The starting design was a nanobody modelled against a YafO family toxin component, part of a toxin-antitoxin system from Marinobacter.

Target sequence: MVAVFTSKIIEDSMPEGQLKDLVEDFREYKSTGRRPENFGRDVAYDSDVTLKIVREEEVQHIHLKDAESNWPVRAMQFQMTSDCHLLYCPGAMNDDHYLLIAILEPDAHRLARDNNVMHRVGEMAERFRNVY

Starting nanobody: EVQLQESGGGLVQAGGSLRLSCAASGSTISGLILGWYRQAPGKQREVVAVIAEDGVAYYVDSVKGRFTISRDNAKNTVYLQMNSLKPEDTAVYYCNVRGRRGDPYNEWGKGTLVTVSS

Predicted starting complex, target first:
Amino acid sequence: MVAVFTSKIIEDSMPEGQLKDLVEDFREYKSTGRRPENFGRDVAYDSDVTLKIVREEEVQHIHLKDAESNWPVRAMQFQMTSDCHLLYCPGAMNDDHYLLIAILEPDAHRLARDNNVMHRVGEMAERFRNVY
Amino acid sequence: EVQLQESGGGLVQAGGSLRLSCAASGSTISGLILGWYRQAPGKQREVVAVIAEDGVAYYVDSVKGRFTISRDNAKNTVYLQMNSLKPEDTAVYYCNVRGRRGDPYNEWGKGTLVTVSS
Repeated sequence: MVAVFTSKIIEDSMPEGQLKDLVEDFREYKSTGRRPENFGRDVAYDSDVTLKIVREEEVQHIHLKDAESNWPVRAMQFQMTSDCHLLYCPGAMNDDHYLLIAILEPDAHRLARDNNVMHRVGEMAERFRNVY
Repeated sequence: EVQLQESGGGLVQAGGSLRLSCAASGSTISGLILGWYRQAPGKQREVVAVIAEDGVAYYVDSVKGRFTISRDNAKNTVYLQMNSLKPEDTAVYYCNVRGRRGDPYNEWGKGTLVTVSS
């Protein structure tokens, strides 16, 4: 059974009702594979500048559709990109447990190159994955 | 080895509150991860809340804002304060103590029944 947890950062970033909808969409997505309309590319961080902690603690990101996104009806999920990213990680011992860590916006690709930002994300993932 | 005893379960009306306690004996809970899990009839046991050795707590979304896990290392006890109870919270609640990632230590309590009537 998929269990979804949220960080203080993401909780403080949006109204409770919006967060509740995001969590429900995420749970359904991971449980069934059915993609919410606003969930695009879903990938790990995997570049030569990716911090070791981010890679090793399996931090992933989903591109969220924003006002500047143009996703054709026939686009494949990996082609659905944006500059608004939902960062999350799976559990280490419980692969059906997930932590939603943060939303990077409005320039998510630039923010993901900020080592201070991404080290903090990695530490949050590590803490969660030491428990789950 | 830690032995765990839950208490505080019972029958409560929807909207009510209960406080569960889990007393540990035989060894200290300091440095261990403490949790509450529940199992409704015909369902798998599921996580409710976990509190790490440093006091950081994680809650499943269905109980967040209603339930609070806490630990008192001096009393060797973990608590679950349950507010705004709903019929779907009806289950046997289990206390758990375990090590962090890489540590196979894991002990369960015997469970305490919580029944929430509408």

Numbering is sequential along each chain, without an antibody scheme. The nanobody's Val47, Val50 and Tyr58, from the framework and CDR2, covered a hydrophobic patch formed by the target's Phe5, Phe128, Val131 and terminal Tyr132. Framework residues Asp61 and Lys64 made salt bridges to the target's Arg27 and Glu11, while CDR3 reached the end of its C-terminal helix. All structures and binding effects described here were computed predictions, and none was measured. Each trial mutated the nanobody and was compared with the best design so far, called the reference.

Trial 1, R101L in CDR3, was predicted to be very harmful. Arg101 had formed a salt bridge with the target's Glu57, hydrogen-bonded to Asn130 and lain against Ala92, Met93 and Arg129. Leucine offered a hydrophobic surface but no charge or side-chain hydrogen bonds, and the complex could no longer be modelled with confidence.

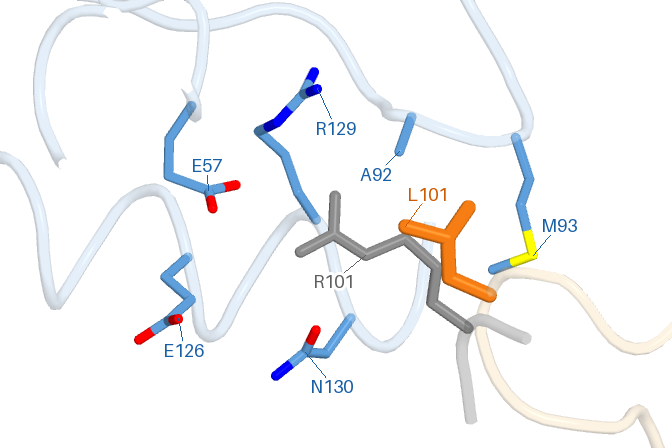
R101L near the target's Glu57, Met93 and Asn130, with the old side chain gray, the new one orange and target residues blue. Only one of the repeated predictions is pictured each time, with dashes for its possible hydrogen bonds; the text follows the consensus of the predictions, so the two can differ.

Trial 2 introduced V56Y in CDR2, giving what was expected to be a stronger binder. Valine had only grazed the target's Arg127, whereas tyrosine packed against it, and the nanobody's Tyr58 gained a hydrogen bond to the backbone of Phe128. An aromatic ring plausibly made a broader partner for the long arginine side chain. This design became the reference.

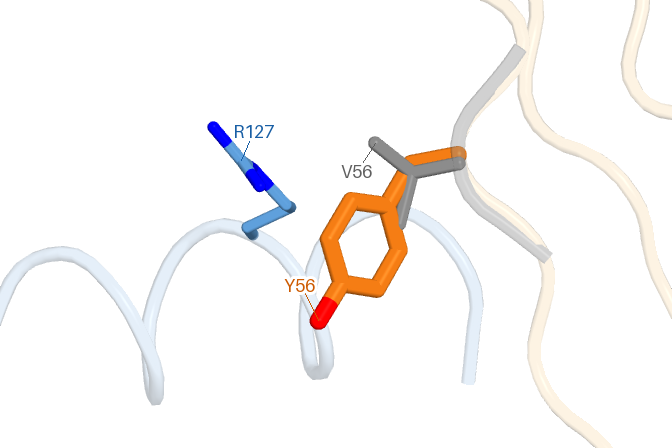
V56Y beside the target's Arg127.

In trial 3, R101N was expected to make a much weaker binder. No reliable binding arrangement emerged. Asparagine can form hydrogen bonds, but it is short and neutral, so it probably could not replace arginine's link to the target's Glu57.

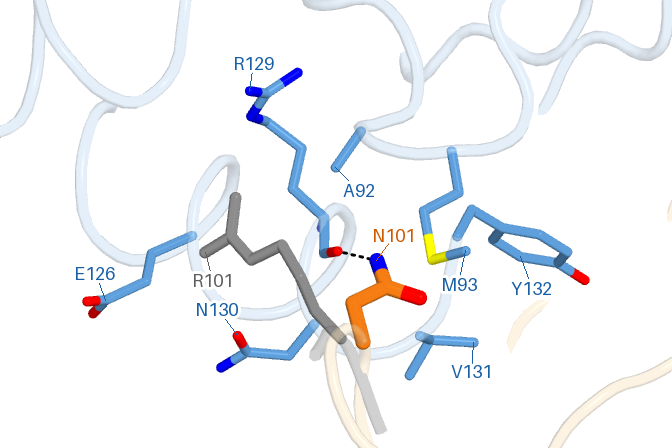
R101N with the target's Ala92, Met93, Arg129 and Asn130.

G55N, in trial 4, was predicted to be harmless but no improvement. Neither residue at this CDR2 position made a lasting contact with the target, and the reference kept glycine.

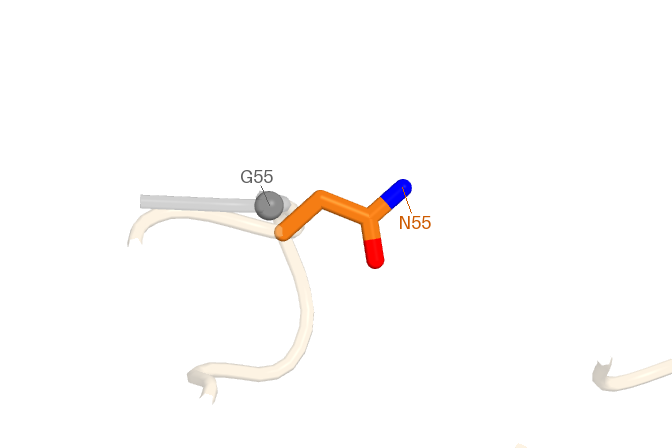
G55N, with no target residue close enough to be drawn.

Trial 5 made the CDR3 mutation R98K, which left predicted binding about the same. Lysine preserved arginine's hydrogen bond to the backbone of the target's Val131, suggesting that either long, positively charged donor could serve. Arg98 was retained.

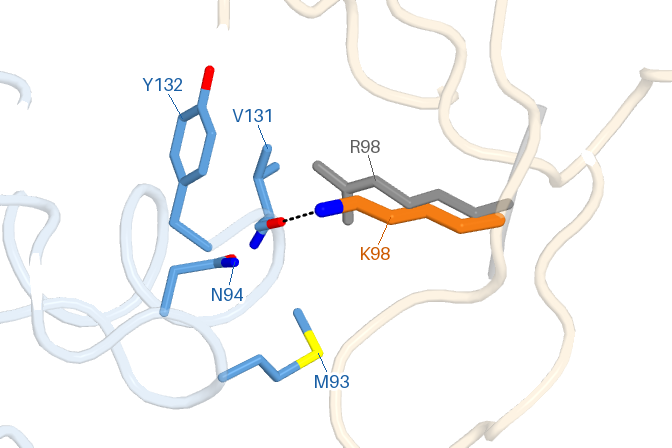
R98K near the target's Met93, Val131 and Tyr132.

For R101E, in trial 6, the prediction was a far weaker binder. The nanobody's placement became uncertain. Reversing the charge removed the partner of the target's Glu57 and may have added repulsion, while the nearby positive Arg129 evidently offered no adequate substitute.

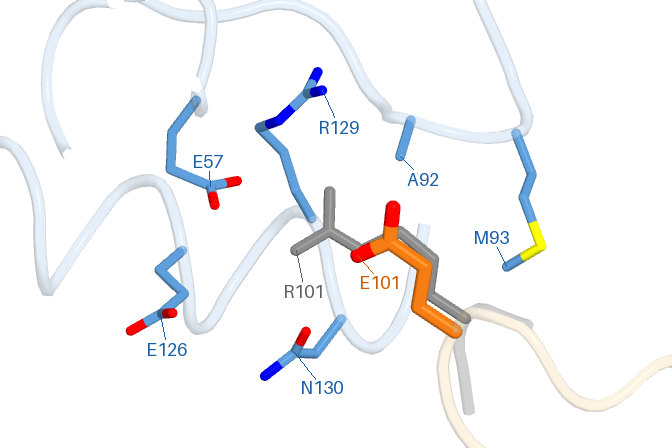
R101E with the target's Glu57, Arg129 and Asn130.

Trial 7, Y59P in CDR2, was predicted to be helpful. Tyrosine had brushed the target's Val4 and Phe5, and proline only brushed Phe5, so the interesting changes lay next door. The nanobody's Val60 now packed on Phe5, and Tyr58 traded its hydrogen bond to Phe128 for one from its own backbone to Tyr132. Proline restricts backbone rotation and may have held these neighbours in a favorable position. The mutation joined V56Y in the reference.

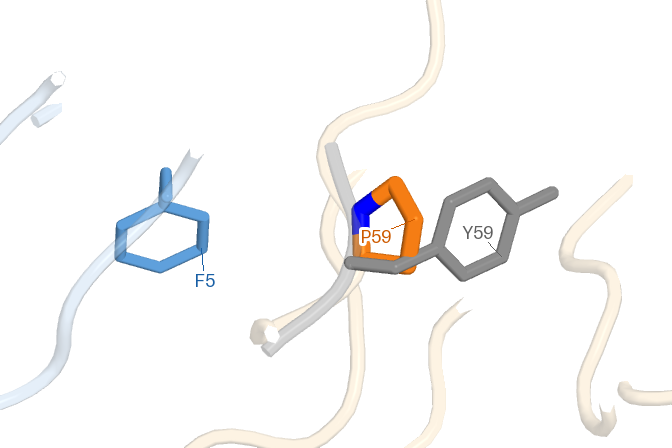
Y59P beside the target's Phe5.

Trial 8 tested R101Y, and the mutation was predicted to be severely harmful. The model found no convincing fit to the target. Tyrosine supplied bulk and a hydroxyl group, but these apparently could not stand in for a flexible side chain with a positive tip.

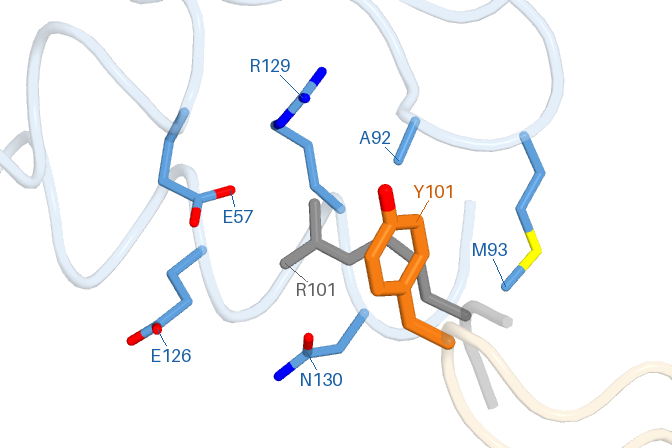
R101Y among the target's Glu57, Met93, Arg129 and Asn130.

With R98T in trial 9, the nanobody was expected to be a weaker binder. Threonine lost the hydrogen bond to the backbone of the target's Val131 and found no stable replacement. The nanobody's Arg101 also lost its packing and backbone hydrogen bond with Asn130. Given that lysine had been tolerated, position 98 seemed to need a long donor, perhaps partly to steady the rest of CDR3.

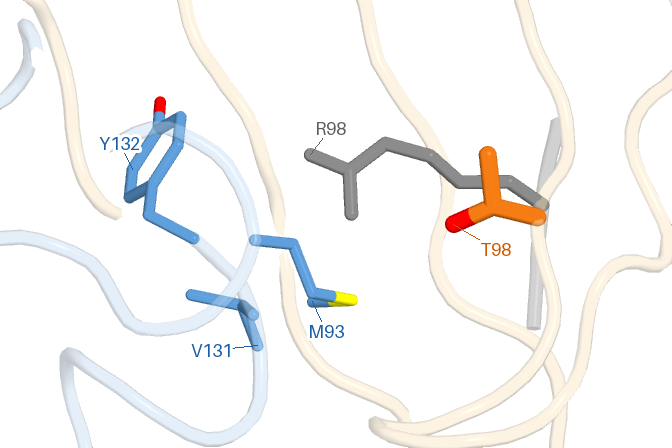
R98T near the target's Met93, Val131 and Tyr132.

R101S, in trial 10, was expected to give a much weaker binder. Serine packed only on the target's Met93, and the interactions with Glu57 and Asn130 disappeared. Such a small side chain probably could not span the site that arginine had filled.

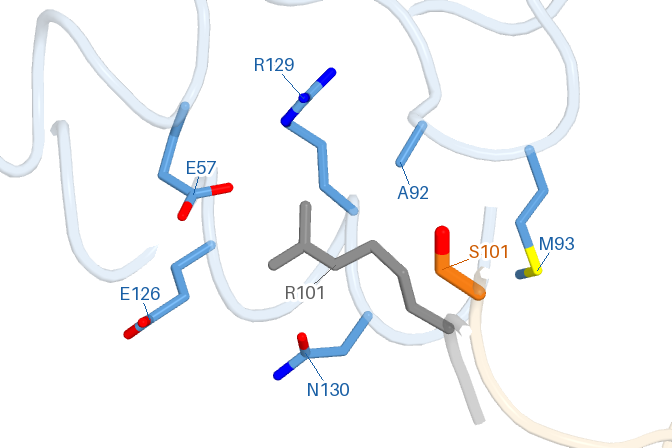
R101S with the target's Glu57, Met93 and Asn130.

Trial 11 applied P59G, a mutation predicted to be harmful. Glycine skimmed the target's Phe5 just as proline had, but the nanobody's Tyr58 lost its backbone hydrogen bond to Tyr132 and returned to bonding with Phe128. Simply removing the original tyrosine therefore did not reproduce proline's benefit, which supported the idea that backbone restraint mattered. Pro59 stayed.

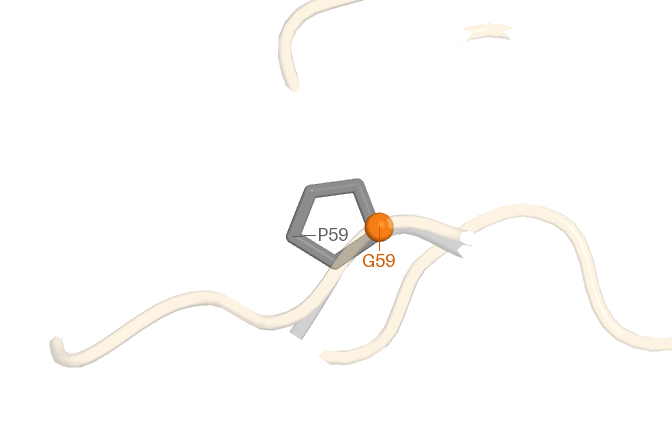
P59G, with no target residue near enough to be shown.

In trial 12, Y58D in CDR2 was predicted to be roughly neutral. Aspartate gave up tyrosine's packing on the target's Phe5, Arg127, Phe128, Val131 and Tyr132, keeping only the backbone hydrogen bond to Tyr132. Elsewhere, the nanobody's Val50 gained a backbone hydrogen bond to Tyr132, Tyr56 packed on Val131 and Arg98 on Met93, while Lys64 lost a hydrogen bond to Thr6 and Arg101 lost its bonds to Asn130. Gains and losses may have cancelled, and the reference was unchanged.

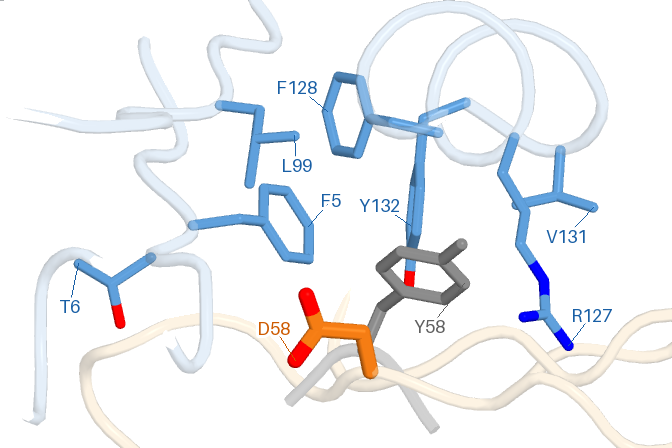
Y58D facing the target's Phe5, Phe128, Val131 and Tyr132.

Trial 13, Y58L, produced a design expected to be a stronger binder. Leucine gave up contact with the target's Arg127 and Val131 but kept the packing on Phe5, Phe128 and Tyr132 and the backbone hydrogen bond. The nanobody's Val50 again bonded to Tyr132, and Tyr56 spread onto Phe128 and Val131, although Arg101 lost its backbone bond to Asn130. Both replacements for Tyr58 seemed to make room for neighbours, but only leucine also preserved hydrophobic packing, a likely reason for the difference. Y58L was carried into the reference.

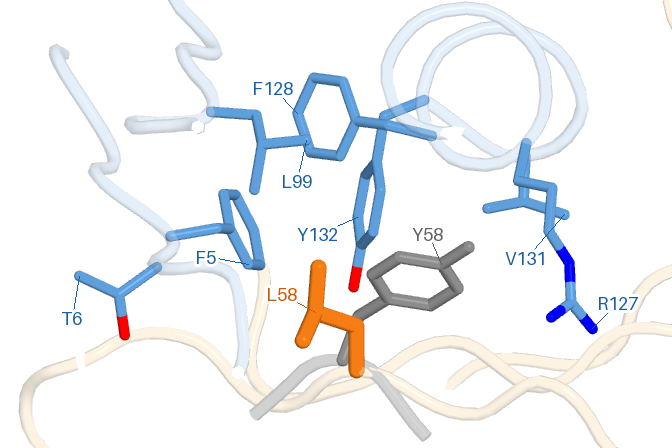
Y58L facing the target's Phe5, Phe128, Val131 and Tyr132.

For trial 14, R101D was predicted to be very harmful. Aspartate held no persistent contact with the target, and the nanobody's Leu58 lost its packing on Tyr132. Short and negative, aspartate lacked both the reach and the charge that appeared to suit arginine to the target's Glu57.

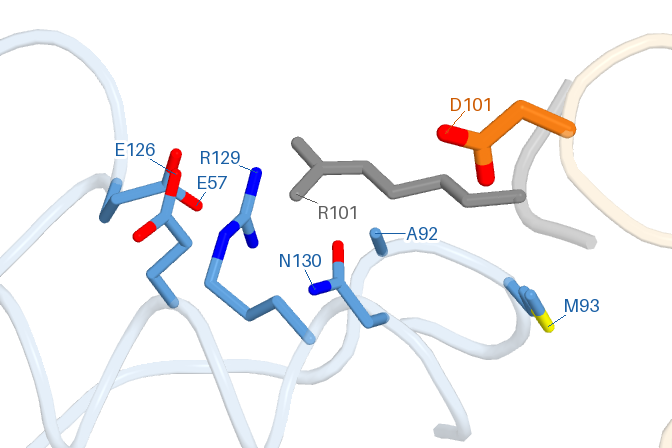
R101D near the target's Glu57, Arg129 and Asn130.

Trial 15 brought Y56R, expected to yield a far weaker binder. Arginine still packed on the target's Arg127 and hydrogen-bonded to its backbone, but it put like charges together and lost tyrosine's contacts with Phe128 and Val131. The salt bridge from the nanobody's Asp54 to Arg127 also vanished, as did Val47's packing on Tyr132. Repulsion and lost packing probably outweighed modest contact gains in CDR3.

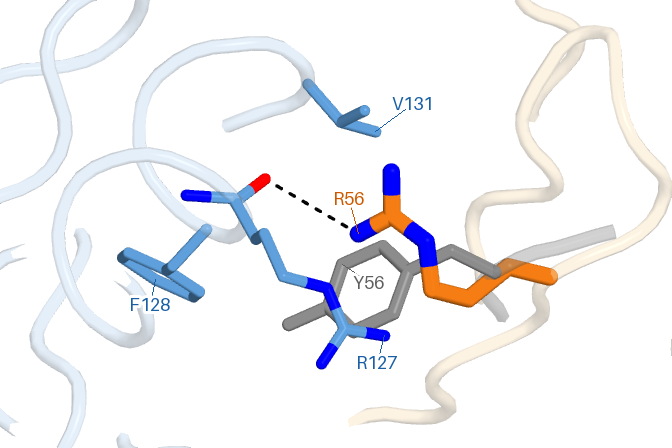
Y56R beside the target's Arg127, Phe128 and Val131.

Trial 16, I33E in CDR1, was predicted to be harmless, with no clear benefit. Glutamate packed on the target's Val131 as isoleucine had, presumably through its carbon chain. The nanobody's Arg98 gained contact with Met93, while Val47 and Leu58 lost packing on Tyr132. The reference kept Ile33.

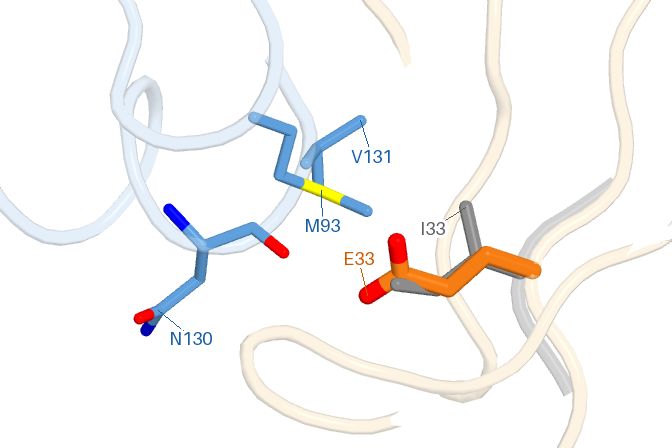
I33E near the target's Met93, Asn130 and Val131.

The best design overall was that of trial 13, combining V56Y, Y58L and Y59P in CDR2. Its interface was modelled with confidence, and it was expected to be a much stronger binder than the start.

Final nanobody: EVQLQESGGGLVQAGGSLRLSCAASGSTISGLILGWYRQAPGKQREVVAVIAEDGYALPVDSVKGRFTISRDNAKNTVYLQMNSLKPEDTAVYYCNVRGRRGDPYNEWGKGTLVTVSS

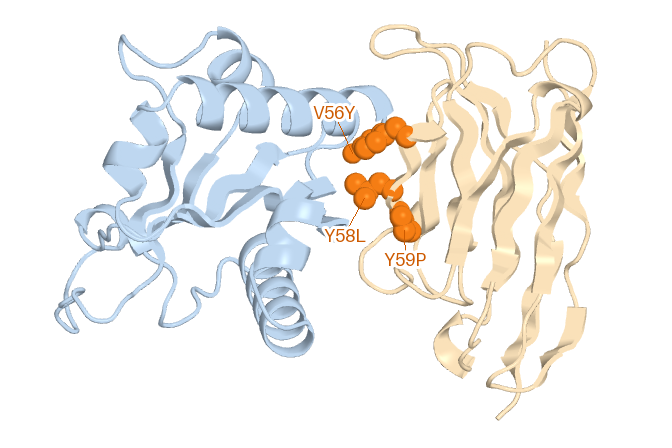
The final complex, with the target pale blue, the nanobody pale orange and the side chains that differ from the start as orange spheres.

For this target, the predictions favored hydrophobic cover over its Phe5, Phe128, Val131 and Tyr132, together with polar anchors at the edges. On the nanobody, that meant an aromatic residue at 56, a medium-sized hydrophobic residue at 58 and proline at 59, alongside Val47, Val50 and Val60. Arginine at 101, facing the target's Glu57 and Asn130, was favored over every substitute tried, and position 98 suited arginine or lysine reaching the backbone of Val131. The nanobody's Asp54, Asp61 and Lys64 supplied further polar contacts but were never varied, while positions 33 and 55 each tolerated the one mutation tested. The predictions argued against replacing Arg101, shortening residue 98, loosening position 59 with glycine or placing a positive charge at 56 beside the target's Arg127.